A helical minibinder against MraZ

One tyrosine on the target, the transcriptional regulator MraZ, lies against both helices of a 64-residue minibinder. All structures and binding outcomes here are computational estimates, and none has been measured.

Target: MFRGSHEHTLDPKGRMSIPAKFREVLSSKGDDRIVITNFVIDSTRCLDVYPLDEWLRFEEEIRKRPKFERRMVLFQNYYLGGAHECSLDPHGRILIPPMLRQYANLKKDVVVVSALDKFRVWDSEAWKKVFTEAEEKLMQEPDFLGDLGL

Starting binder: SKFDFPTDEELAMFAIQLLMFLFELQRKEKAGTITDEERAQLPEGERMLDEAVDEYEERQAASQ

That tyrosine is Tyr78. The binder's first helix runs past it, across the target's Leu74, Phe75, Tyr79 and Phe58, while the second brings acidic side chains to the target's Arg70 and Arg71. Each round makes substitutions in the working design, the best binder so far.

Round 1 changes methionine 48 to lysine, and the complex is predicted to hold about as before. The methionine rests on target Leu148 and the lysine finds no steady partner, so that contact seems dispensable. Methionine stays.

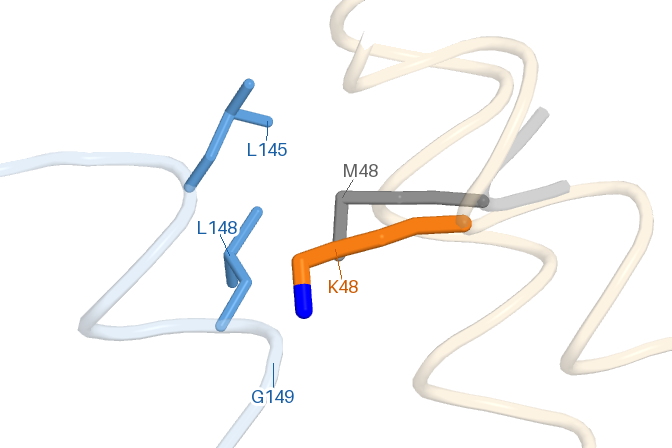
Methionine 48 to lysine near Leu145 and Leu148, with the old side chain gray, the new one orange and target residues blue. These views use one predicted model apiece and draw its polar contacts as dashes; the discussion ignores those that don't recur across predictions.

In round 2, isoleucine 16 to arginine, leucine 19 to glutamine and leucine 49 to alanine are predicted to make a far poorer binder, and are dropped. Binder Ile16 and Leu19 cover a hydrophobic patch around target Phe75, and binder Leu49 lies along target Arg71. The variant cannot be placed reliably, plausibly because burying polar groups on that patch is costly.

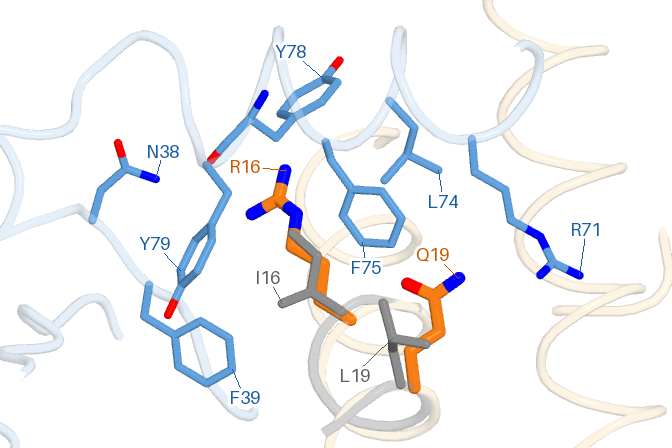
Isoleucine 16 to arginine and leucine 19 to glutamine, overlaid on the earlier pose near target Leu74, Phe75 and Tyr79.

With arginine 27 to tyrosine in place, the round 3 binder is expected to match the working design. Salt bridges to target Glu54 and Asp117 go, but so does a close approach of like charge to target Arg57, which the tyrosine only grazes. The effects may cancel, and arginine remains.

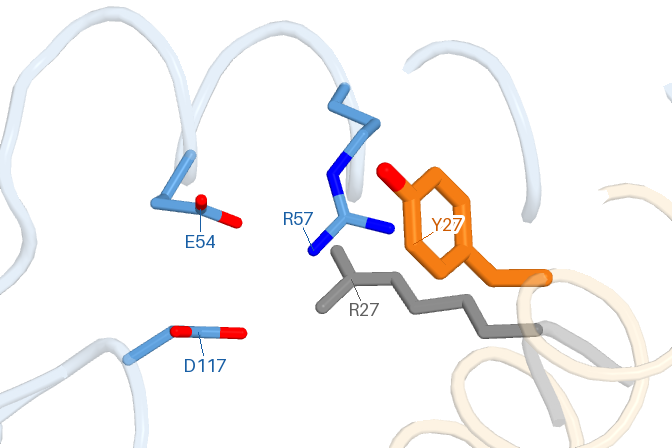
Arginine 27 to tyrosine beside target Glu54, Arg57 and Asp117.

Round 4, leucine 18 to phenylalanine with glutamate 57 to aspartate, ranks about level for predicted binding. The ring settles on target Leu150, and the shorter acid moves its salt bridge from target Arg70 to Arg71, apparently an even trade. Neither is kept.

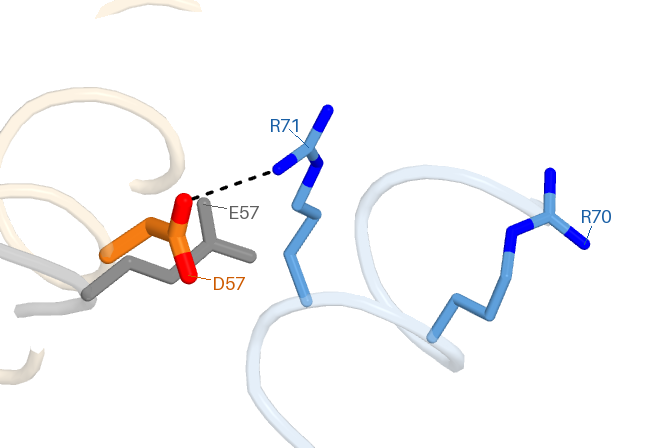
Glutamate 57 to aspartate beside target Arg70 and Arg71.

After leucine 19 to valine in round 5, the modelled complex is about as stable as before. Leucine touches target Ile62, Arg65 and Phe75, and valine touches target Phe58, Ile62 and Phe68. A smaller hydrophobic group seems acceptable, but the working design stands.

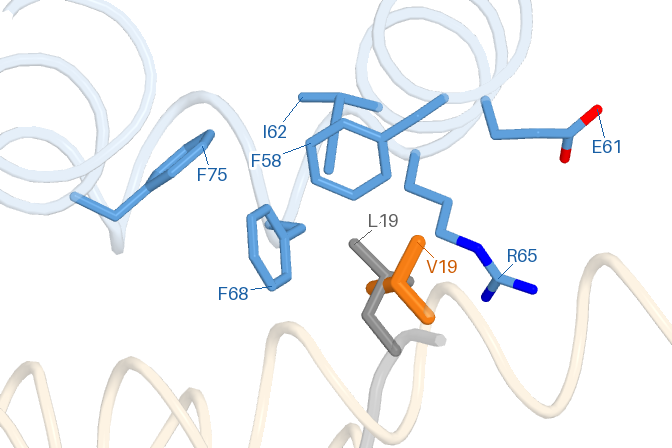
Leucine 19 to valine among target Phe58, Ile62, Phe68 and Phe75.

In round 6, valine 53 to arginine and glutamate 57 to alanine are predicted to leave a much poorer binder. The valine sits against target Arg70 and Arg71, and the glutamate pairs with that same Arg70. No dependable pose emerges, perhaps because the pair adds positive charge and removes negative charge beside two arginines. Both are discarded.

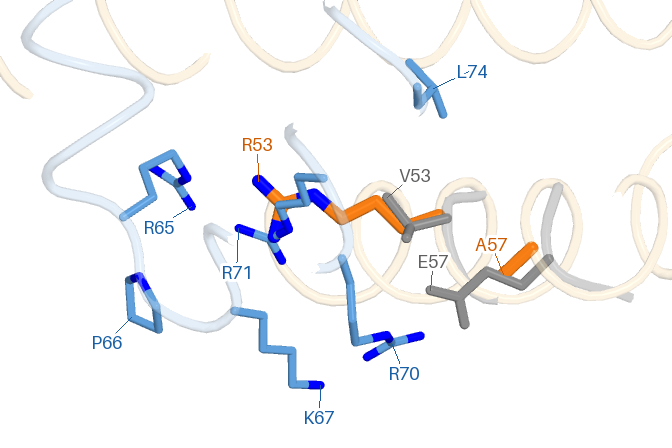
Valine 53 to arginine and glutamate 57 to alanine, overlaid on the earlier pose near target Arg70 and Arg71.

With methionine 20 to glutamate, the round 7 variant is predicted to outbind the working design, and replaces it. Methionine lies against target Phe58, Tyr79 and Lys118. Glutamate still touches Phe58, but forms a salt bridge with Lys118 and a hydrogen bond with target Tyr50. This aromatic pocket seems to reward a side chain that also satisfies its polar groups.

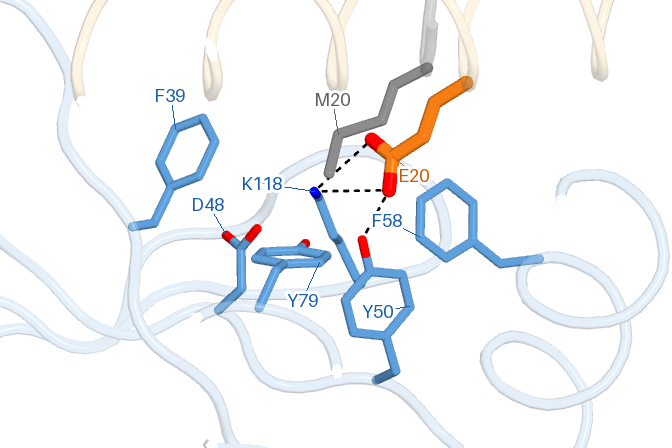
Methionine 20 to glutamate among target Tyr50, Phe58 and Lys118.

Round 8, leucine 19 to histidine with valine 53 to isoleucine, ranks far lower for predicted binding and is set aside. In the working design, the leucine meets target Ile62, Arg65 and Phe68, and the valine meets target Phe68, Arg71 and Met72. The variant has no trustworthy pose, and either histidine's polarity or isoleucine's bulk could be responsible.

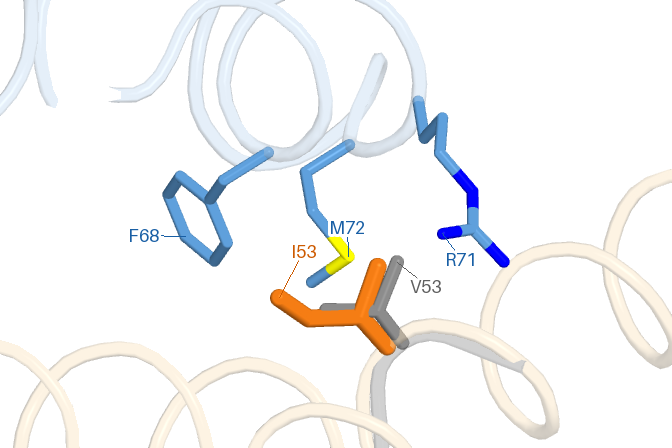
Valine 53 to isoleucine, overlaid on the earlier pose near target Phe68, Arg71 and Met72.

Owing to leucine 19 to methionine and glutamate 24 to phenylalanine, the predicted complex strengthens greatly in round 9. The binder shifts, and the flexible methionine reaches target Phe58 and Arg71 while keeping Ile62. The phenylalanine lies on target Leu116, replacing an acid close to target Asp117. Relieved repulsion and new packing probably contribute, though their shares cannot be separated. Both substitutions carry forward.

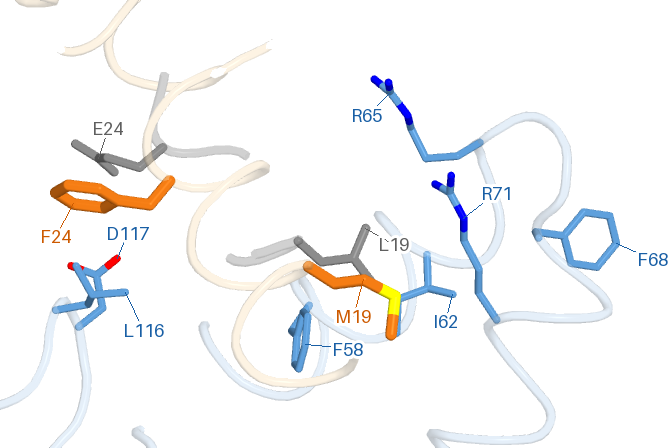
Leucine 19 to methionine and glutamate 24 to phenylalanine near target Phe58, Ile62, Leu116 and Asp117.

In round 10, glutamine 17 to asparagine, phenylalanine 24 to leucine and glutamate 57 to serine are predicted to give a far poorer binder. Asparagine preserves the contacts with target Phe39 and Arg120, but leucine scarcely reaches target Leu116 and serine gives up the salt bridge to target Arg70. Those losses are the likelier causes, and nothing is kept.

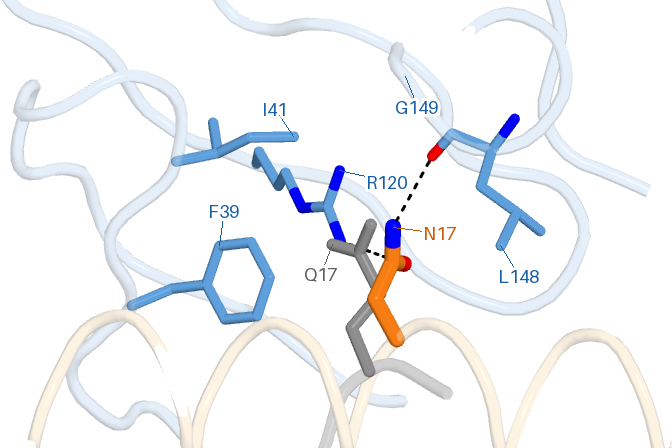
Glutamine 17 to asparagine beside target Phe39 and Arg120.

With alanine 15 to valine, leucine 49 to alanine and tyrosine 56 to histidine, round 11 is expected to outbind the working design. Valine sits on target Leu74, which alanine only brushed. Binder Ala49 largely lets go of target Arg71, and histidine keeps the tyrosine's contacts with target Leu74 and Tyr78. Fuller coverage of Leu74 may explain the gain, but it is not tested alone. All three are adopted.

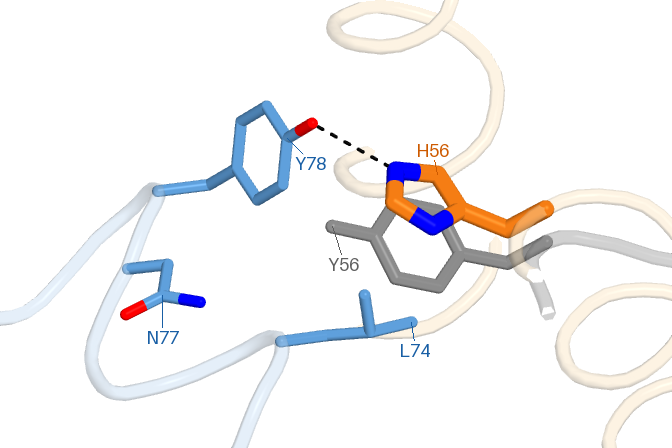
Tyrosine 56 to histidine beside target Leu74, Asn77 and Tyr78.

Round 12, phenylalanine 24 to tyrosine, ranks about equal for computed binding. Either ring rests on target Leu116, and the hydroxyl appears to add nothing, so phenylalanine stays.

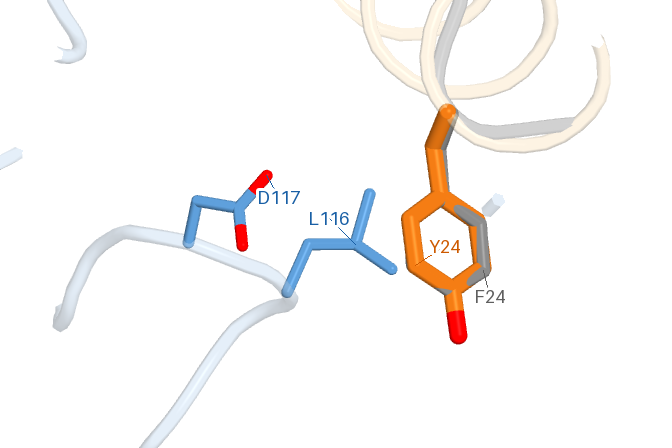
Phenylalanine 24 to tyrosine beside target Leu116 and Asp117.

After glutamate 20 to isoleucine, phenylalanine 23 to leucine and glutamate 46 to asparagine in round 13, the modelled complex weakens. Isoleucine cannot make the polar bonds to target Tyr50 and Lys118, and leucine falls short of target Ile62 and Phe68. Asparagine exchanges a salt bridge with target Arg71 for hydrogen bonds. Each could contribute, and none is retained.

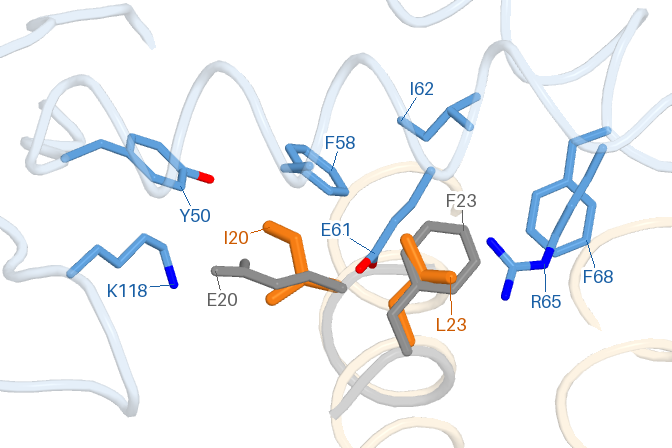
Glutamate 20 to isoleucine and phenylalanine 23 to leucine near target Tyr50, Phe58, Ile62 and Lys118.

In round 14, isoleucine 16 to lysine and leucine 18 to methionine are predicted to leave a much poorer binder, with no reliable placement. Binder Leu18 only skims target Leu148, whereas binder Ile16 nestles among target Phe58, Phe75 and Tyr79. As in round 2, a buried charge at position 16 is the main suspect. The pair is dropped.

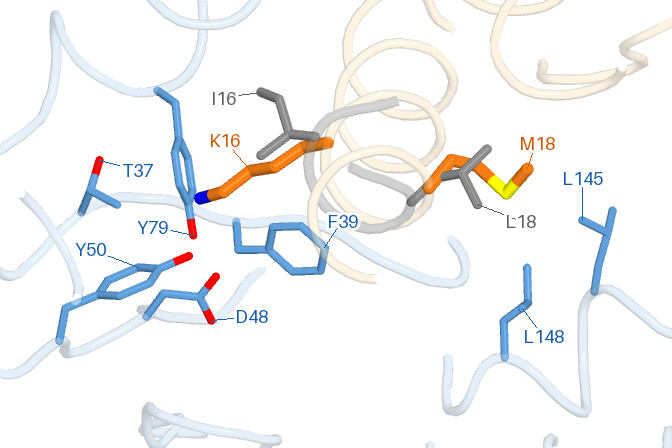
Isoleucine 16 to lysine and leucine 18 to methionine, overlaid on the earlier pose near target Tyr79 and Leu148.

With glutamate 20 to histidine, phenylalanine 21 to leucine and phenylalanine 23 to alanine, round 15 is expected to fall far short of the working design, which stands. Leucine still meets target Leu148. Histidine occupies the pocket without the glutamate's bonds to target Tyr50 and Lys118, and alanine loses target Phe58, Ile62 and Phe68. Both losses probably matter.

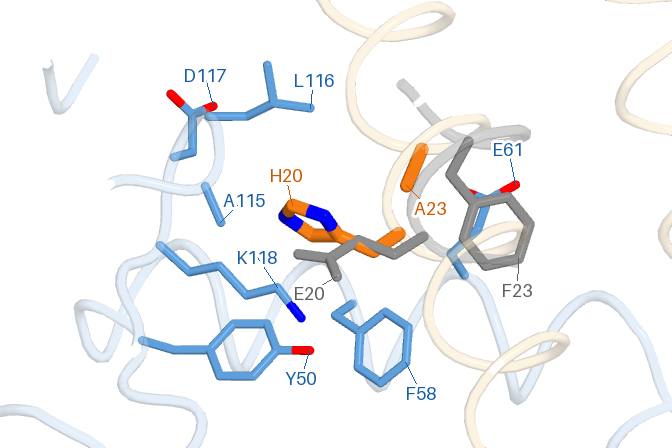
Glutamate 20 to histidine and phenylalanine 23 to alanine near target Tyr50, Phe58, Glu61 and Lys118.

Round 16, glutamate 20 to valine with alanine 49 to glutamine, ranks far lower for predicted binding and is discarded. The pose is too uncertain to read, but valine cannot reproduce the polar bonds to target Tyr50 and Lys118. What glutamine does where alanine grazed target Arg71 is unclear.

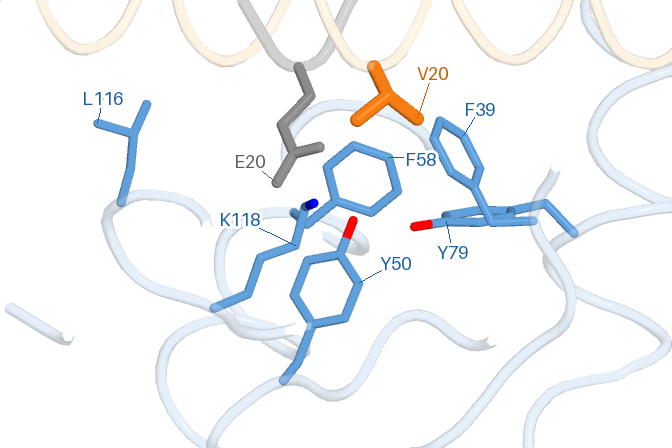
Glutamate 20 to valine, overlaid on the earlier pose near target Tyr50, Phe58 and Lys118.

Owing to glutamine 41 to serine, glutamate 46 to methionine and glutamate 57 to leucine, the computed complex weakens in round 17. Position 41 hardly engages the target either way. Methionine and leucine lean on target Arg65 and Arg70, which apparently does not repay the lost salt bridges to target Arg71 and Arg70. None is carried forward.

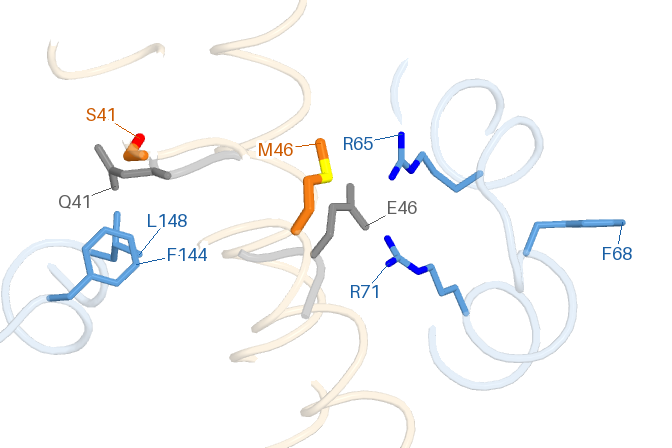
Glutamate 46 to methionine and glutamine 41 to serine near target Arg65, Arg71 and Phe144.

In round 18, glutamate 9 to methionine and glutamate 20 to isoleucine are predicted to make a far poorer binder. Methionine touches target Tyr103 without the former hydrogen bond. Isoleucine touches target Phe58 and Lys118, but loses the salt bridge and the bond to target Tyr50. Packing seems a poor replacement for these polar pairings, and both glutamates stay.

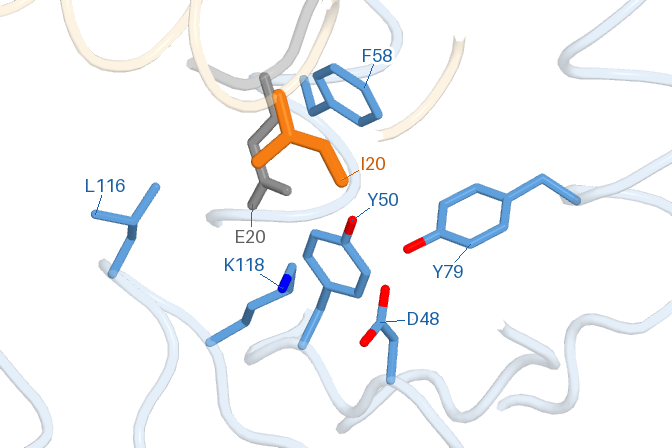
Glutamate 20 to isoleucine among target Tyr50, Phe58 and Lys118.

The best design is therefore that of round 11, predicted to bind far better than the start. It differs by Val15, Met19, Glu20, Phe24, Ala49 and His56.

Final binder: SKFDFPTDEELAMFVIQLMEFLFFLQRKEKAGTITDEERAQLPEGERMADEAVDEHEERQAASQ

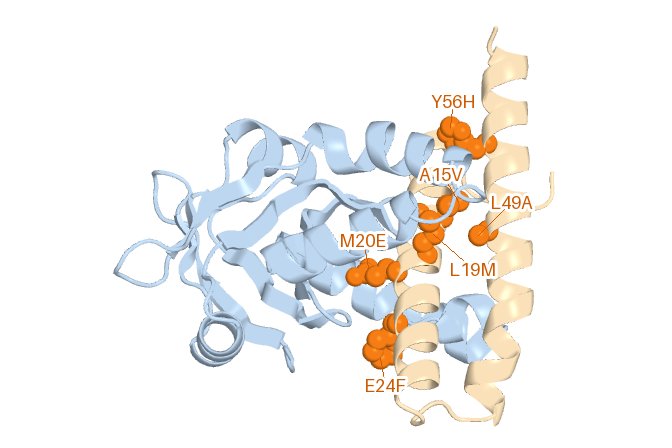
The final complex, with the target pale blue, the binder pale orange and side chains that differ from the start as orange spheres.

The predictions favor a first helix with a hydrophobic face, in which binder Met13, Val15, Ile16, Met19 and Phe23 cover target Phe58, Ile62, Leu74, Phe75, Tyr78 and Tyr79. Within that face they favor glutamate at position 20, paired with target Tyr50 and Lys118, the only gain traced to a single substitution. Position 24 suits an aromatic ring, phenylalanine or tyrosine, over target Leu116. On the second helix, they favor acids at positions 46, 50, 54 and 57, facing target Arg70 and Arg71.

The predictions disfavor positive charge at binder positions 16 and 53, polar side chains at 19, smaller ones at 23 and 24, and loss of the acids at 20, 46 and 57. These cautions all come from combined substitutions, so each is an inference about its position.